How does an antibody grip a surface where charged side chains crowd around small nonpolar patches? This largely helical site on a bacterial phosphohydrolase mixes glutamates, arginines and histidines with leucine, isoleucine and proline. Covering the greasy parts also takes water away from their polar neighbours, which then need new partners.

The target sequence: MATLLKALHFAANKHRDQRRKDIEASPYINHPIEVAEVLARVGGVTDLVTLQGAVLHDTLEDTKTTPEELEAAFGPEVRRVVEEVTDDKRLPKAERKRLQIEHAPHLSARAKQIKLADKISNVRGVTQAPPADWPLERRQEYLNWTEQVVAGCRGCNAALEDFYDRVLAEGRRVLQR

The starting antibody Fv: VH: QVQLQESGPGLVKPSETLSLTCTVSGFSHTKHLDHWVRQAPGKGLEWLGVINSSGTAHYNTPFTSRLTISVDTSKNQFSLKLSSVTAADTAVYYCARHDPSGLNHWGQGTLVTVSS VL: EIVLTQSPDFQSVTPKEKVTITCRASQSVITLLHWYQQKPDQSPKLLIKHATTLESGIPSRFSGSGSGTDFTLTINSLEAEDAATYYCQQMFGPVHTFGQGTKLEIK

Every structure and outcome here is computed from models of the complex, rather than measured. Numbering is sequential along each chain. Binder residues are marked VH or VL, and unmarked residues belong to the target.

Q: True or false: with VH L to S at position 33, H to L at 58, P to W at 100 and L to N at 103, the antibody binds less well than the starting design.

A: True, predicted binding is far weaker. Originally, VH L33 lies against H103 and H106, VH H58 against H106, and VH P100 against L91 and L99, while VH L103 has no stable partner. The candidate cannot be placed reliably, and no single replacement can be blamed. The start remains the working design.

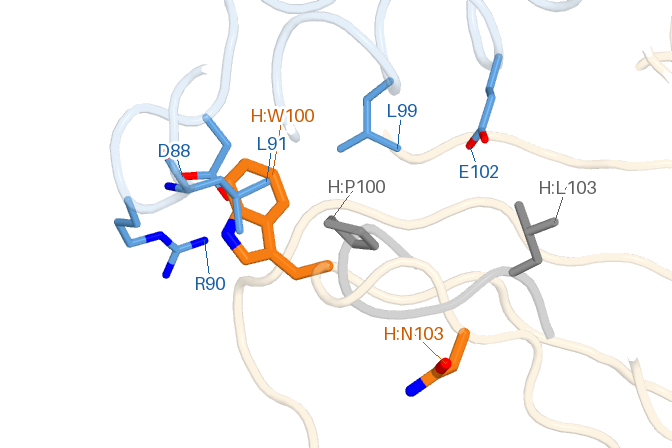
VH P to W at position 100 and L to N at 103, laid onto the earlier pose near D88, L91 and L99, with old side chains gray, new ones orange and target residues blue. Throughout, dashed lines are the polar contacts of just the one model drawn; the text follows the consensus of the predictions, so the two can differ.

Q: How does a candidate with VH N to R at position 52 and T to S at 56, plus VL L to F at 32 and G to K at 93, compare with the working design?

A: It is predicted to bind much more weakly. VH N52 hydrogen-bonds to the H106 backbone, VL L32 rests on I101, and VH T56 and VL G93 skim the H106 region. Larger side chains may crowd these spots, but the candidate's placement is too uncertain to tell.

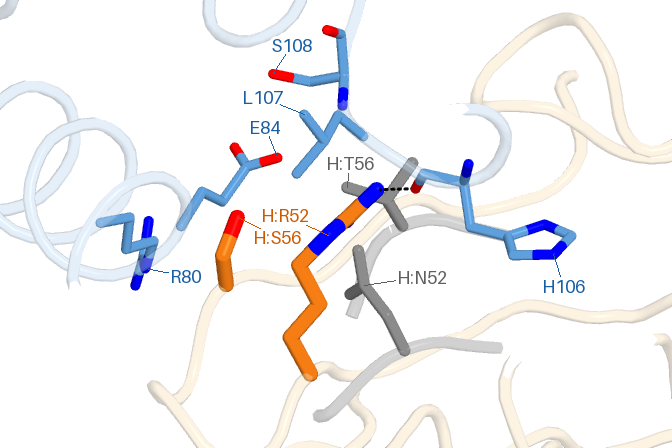
VH N to R at position 52 and T to S at 56, near E84, H106, L107 and S108.

Q: Verdict on VH S to I at position 54?

A: Detrimental, by prediction. The serine sits against R80 and E84, and with isoleucine no dependable binding arrangement emerges. A bulky hydrocarbon plausibly suits this charged patch less than a small hydroxyl does.

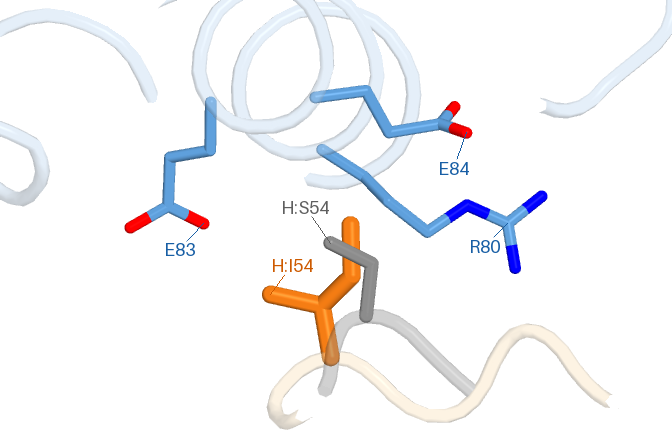
VH S to I at position 54, beside R80, E83 and E84.

Q: Would VH K to I at position 31 improve the working design?

A: Yes, a predicted improvement, and it is carried forward. Lysine hydrogen-bonds to the backbone of E83, E84 and T86, whereas isoleucine leans against E83 and E84. The pose shifts: VH T30 gains a hydrogen bond to E83, VH H58 gains one to H106, and VL I30 reaches I101, while VH S54 and VH P100 lose packing. The benefit may come from this reseating as a whole.

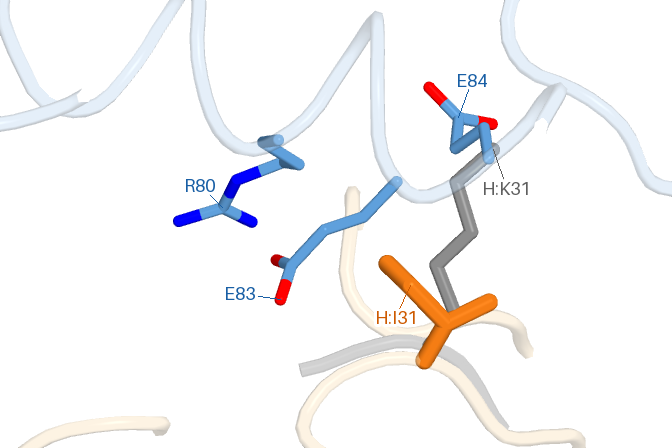
VH K to I at position 31 near R80, E83 and E84, with the old binder laid onto the new pose.

Q: Does VL I to W at position 30 make a tighter or a looser binder?

A: Looser, in the model. Both side chains contact I101 and Q148, so the large ring finds no new partner. Across the interface, VH T30 loses its hydrogen bond to E83.

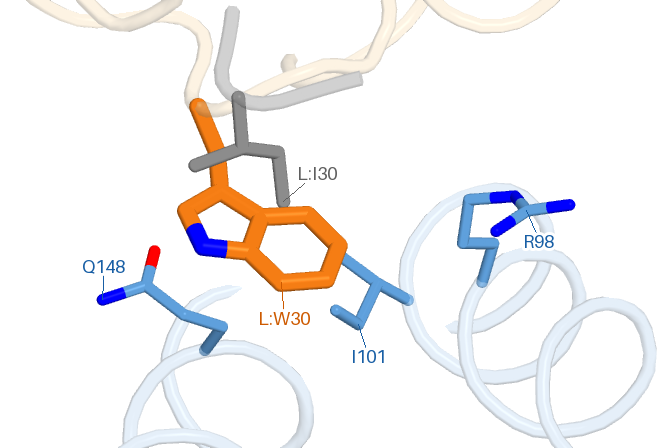
VL I to W at position 30, with R98, I101 and Q148.

Q: How do VH S to G at position 54 and P to R at 100, with VL L to A at 32 and P to N at 94, change affinity?

A: They are predicted to lower it sharply. VL L32 covers R98, I101 and E102, which alanine no longer holds, and VL N94 only grazes P105, where proline sat snugly. VH R100 gains contact with L91, and VH position 54 stays peripheral. Lost VL packing is a plausible cause, though the replacements are not separated.

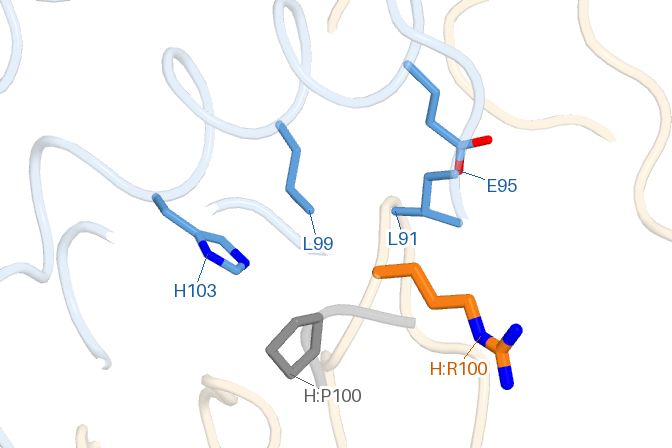
VH P to R at position 100, among L91, E95, L99 and H103.

Q: True or false: VH P to T at position 100 weakens the working design.

A: False, predicted binding is about the same, so proline stays. Threonine settles against L91, which proline only brushes. New hydrogen bonds join VH N52 to E84 and the VH S101 backbone to E95, but losses at E83, E84 and L99 may offset them.

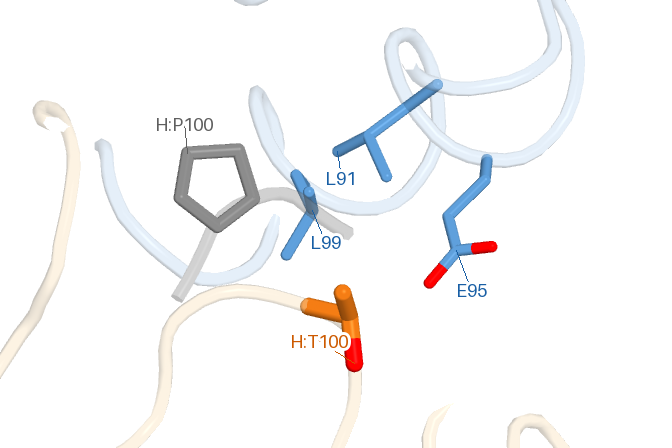
VH P to T at position 100 near L91, E95 and L99, with the old binder laid onto the new pose.

Q: How does the candidate with VH V to L at position 50 compare?

A: It is expected to bind much as the working design does, and is not kept. The longer leucine rests against H106, which valine hardly reaches, but the closer contact brings no evident benefit.

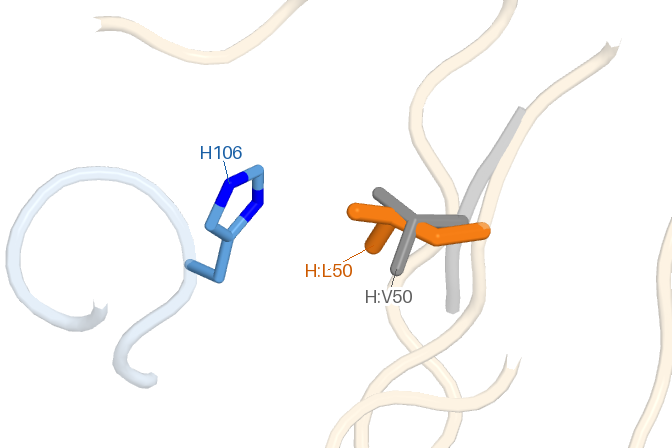
VH V to L at position 50, next to H106.

Q: Verdict on VL L to Y at position 32?

A: Strongly detrimental, as computed. Leucine fits against R98, I101 and E102, while the tyrosine candidate has no trustworthy docked position. A long, rigid ring may simply not fit against this helix.

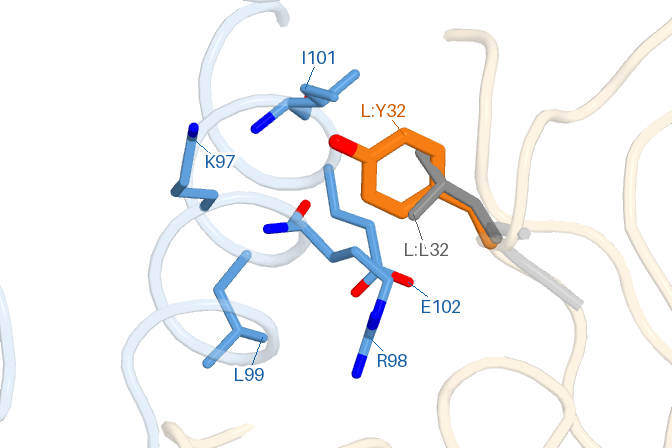
VL L to Y at position 32, laid onto the earlier pose beside R98, I101 and E102.

Q: Would swapping in VL F to L at position 92 improve the design?

A: Yes, a large predicted improvement, and it joins the working design. Phenylalanine makes only glancing contact with P105, leucine does the same with I101, and the VH T30 hydrogen bond to E83 disappears. These contacts do not explain the gain.

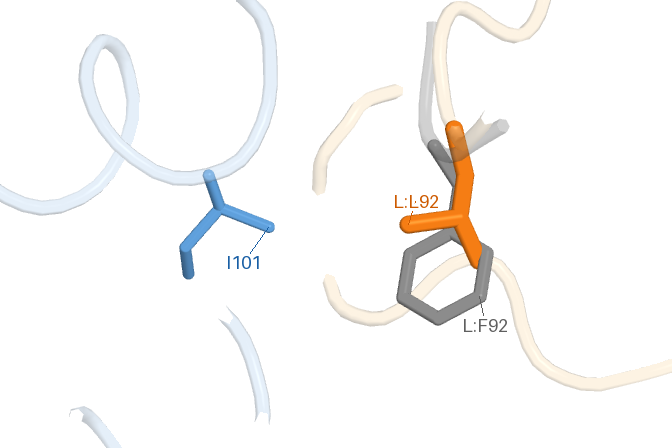
VL F to L at position 92, near I101.

Q: With VL L92 in place, does VH P to T at position 100 give a tighter or a looser binder?

A: Far looser, by prediction. Proline skims L99 and H103, and threonine again lies against L91. VL H50 loses its packing with L99, but other contacts form, including hydrogen bonds to R98 and E102, so the drop has no clear structural explanation. A previously neutral replacement can behave differently in a new background.

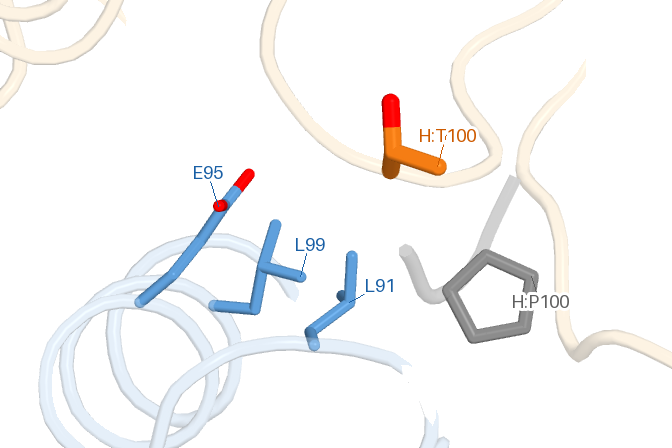
VH P to T at position 100 beside L91, E95 and L99, with the old binder overlaid on the new pose.

Q: How do VH H to S at position 98, P to T at 100 and S to G at 101, with VL T to E at 31, change affinity?

A: They are predicted to raise it, and all are kept. VL E31 forms a salt bridge with R98, which threonine only brushed, and VH T100 meets L91. VH G101 gives up serine's hydrogen bond to D88, while VH position 98 has no lasting contact either way. Elsewhere, VH H29 bonds to D88, and VH I31 and VH L33 close onto H103. Since VH T100 alone hurts in this background, its companions may help the loop accommodate it.

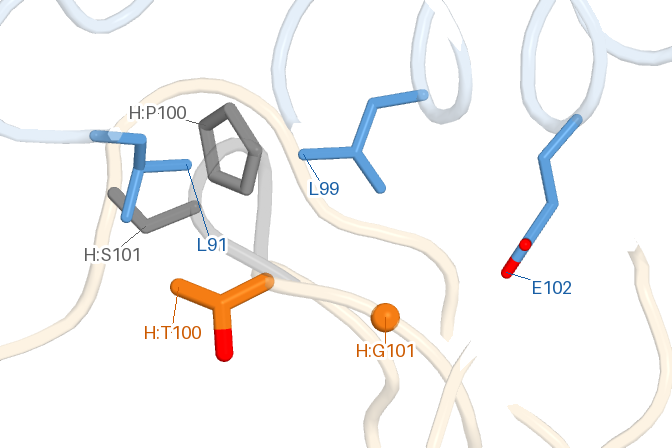
VH S to G at position 101 and P to T at 100 near L91, L99 and E102, with the old binder laid onto the new pose.

Q: True or false: with VH L to E at position 33, the antibody no longer binds as well.

A: True, modelled binding is far weaker. Leucine lies against H103 and H106. Glutamate, in a different pose, pairs with R98 but also approaches the negative E102. Lost histidine packing and charge repulsion probably outweigh the salt bridge.

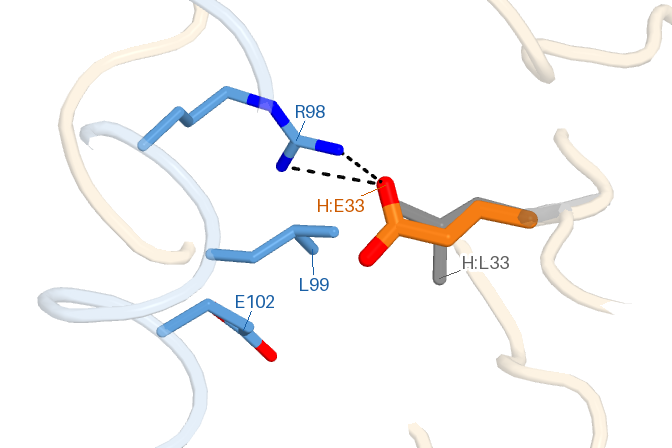
VH L to E at position 33 near R98, L99 and E102, with the old binder laid onto the new pose.

Q: How does VH T to V at position 100 compare with the working design?

A: Predicted binding is about equal, and threonine stays. These similarly shaped side chains both contact L91, suggesting that the hydroxyl is dispensable. VL I30 gains packing with I101, while VH loses contacts to D88, E102 and H103.

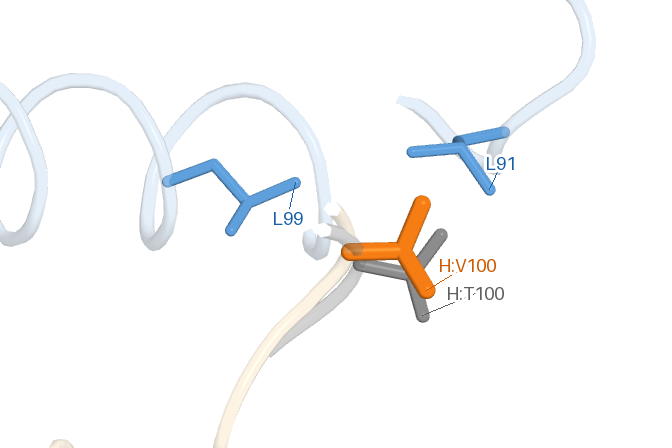
VH T to V at position 100, with L91 and L99.

Q: Verdict on VL I to Y at position 30?

A: Neutral in the prediction, so isoleucine stays. Either residue rests against Q148. This position evidently tolerates an aromatic ring, although the larger tryptophan fared worse in an earlier background.

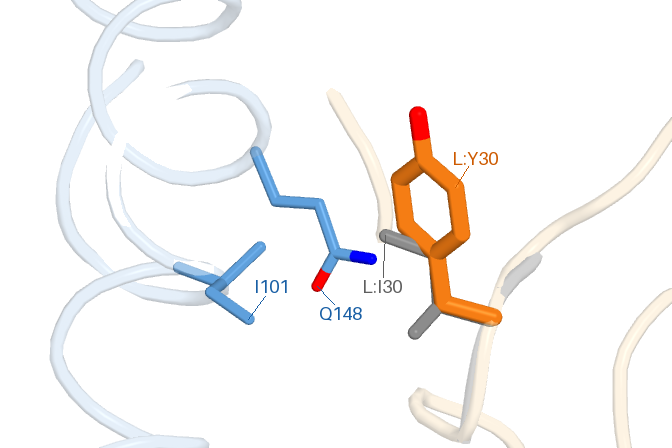
VL I to Y at position 30, near I101 and Q148.

Q: Would VH H to S at position 29, N to S at 52 and G to L at 102, with VL I to V at 30, improve the design?

A: No, a major predicted setback. Hydrogen bonds vanish from VH position 29 to D88 and R90, from VH 52 to the H106 backbone, and from the VH 102 backbone to E102. VL V30 scarcely reaches Q148, and packing around H103 loosens. New contacts, including a VL K49 salt bridge to E95, apparently cannot compensate.

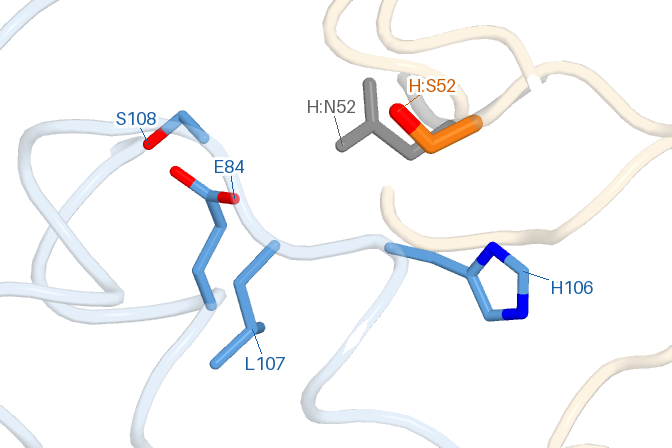
VH N to S at position 52, with E84, H106, L107 and S108.

Q: Is the candidate with VL E to G at position 31 a tighter or a looser binder?

A: Neither: predicted affinity roughly matches the working design, which keeps glutamate. Glycine loses the R98 salt bridge, and VH contacts with D88 and E83 also lapse. That bridge therefore seems unnecessary for sustaining the earlier gain.

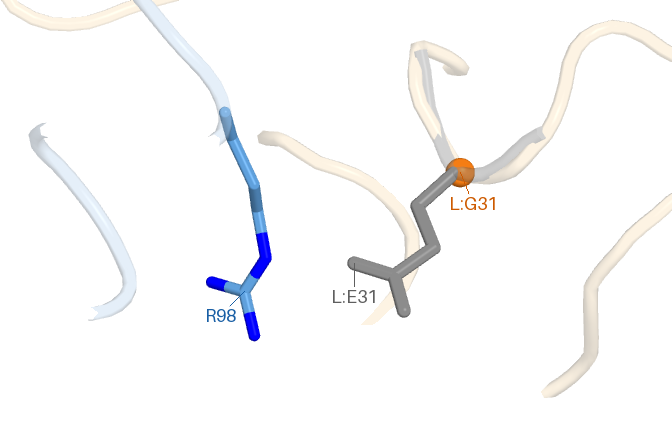
VL E to G at position 31, beside R98.

The best design carries VH I31, S98, T100 and G101, with VL E31 and L92. It is predicted to bind far better than the start, and its interface is modelled with confidence.

Its sequence: VH: QVQLQESGPGLVKPSETLSLTCTVSGFSHTIHLDHWVRQAPGKGLEWLGVINSSGTAHYNTPFTSRLTISVDTSKNQFSLKLSSVTAADTAVYYCARSDTGGLNHWGQGTLVTVSS VL: EIVLTQSPDFQSVTPKEKVTITCRASQSVIELLHWYQQKPDQSPKLLIKHATTLESGIPSRFSGSGSGTDFTLTINSLEAEDAATYYCQQMLGPVHTFGQGTKLEIK

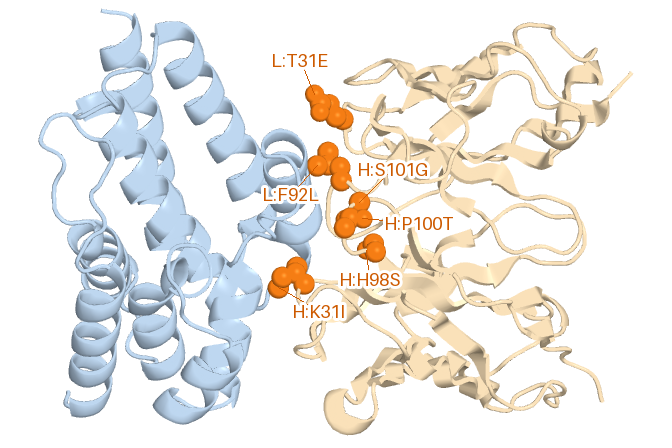
The whole final complex, with the target pale blue, the binder pale orange and side chains that differ from the start as orange spheres.

The predictions favor medium-sized nonpolar side chains against this target's helices: VH I31 on E83, E84 and H103, VH L33 on H103 and H106, and VL L32 on I101 and E102. They strongly prefer leucine to phenylalanine at VL 92, for reasons the contacts leave open. In the final loop, either threonine or valine at VH 100 serves against L91.

Polar partners surround that packing. VH N52, VH H58 and VL H96 hydrogen-bond to H106, VL H34 and VL H50 to E102, and VH H29 to D88 and R90. These look worth preserving, although none is tested alone.

The predictions disfavor glutamate at VH 33, isoleucine at VH 54, tyrosine at VL 32 and tryptophan at VL 30. They do not reliably reward an added contact or salt bridge, and a replacement at VH 100 needs judging afresh whenever the surrounding design changes.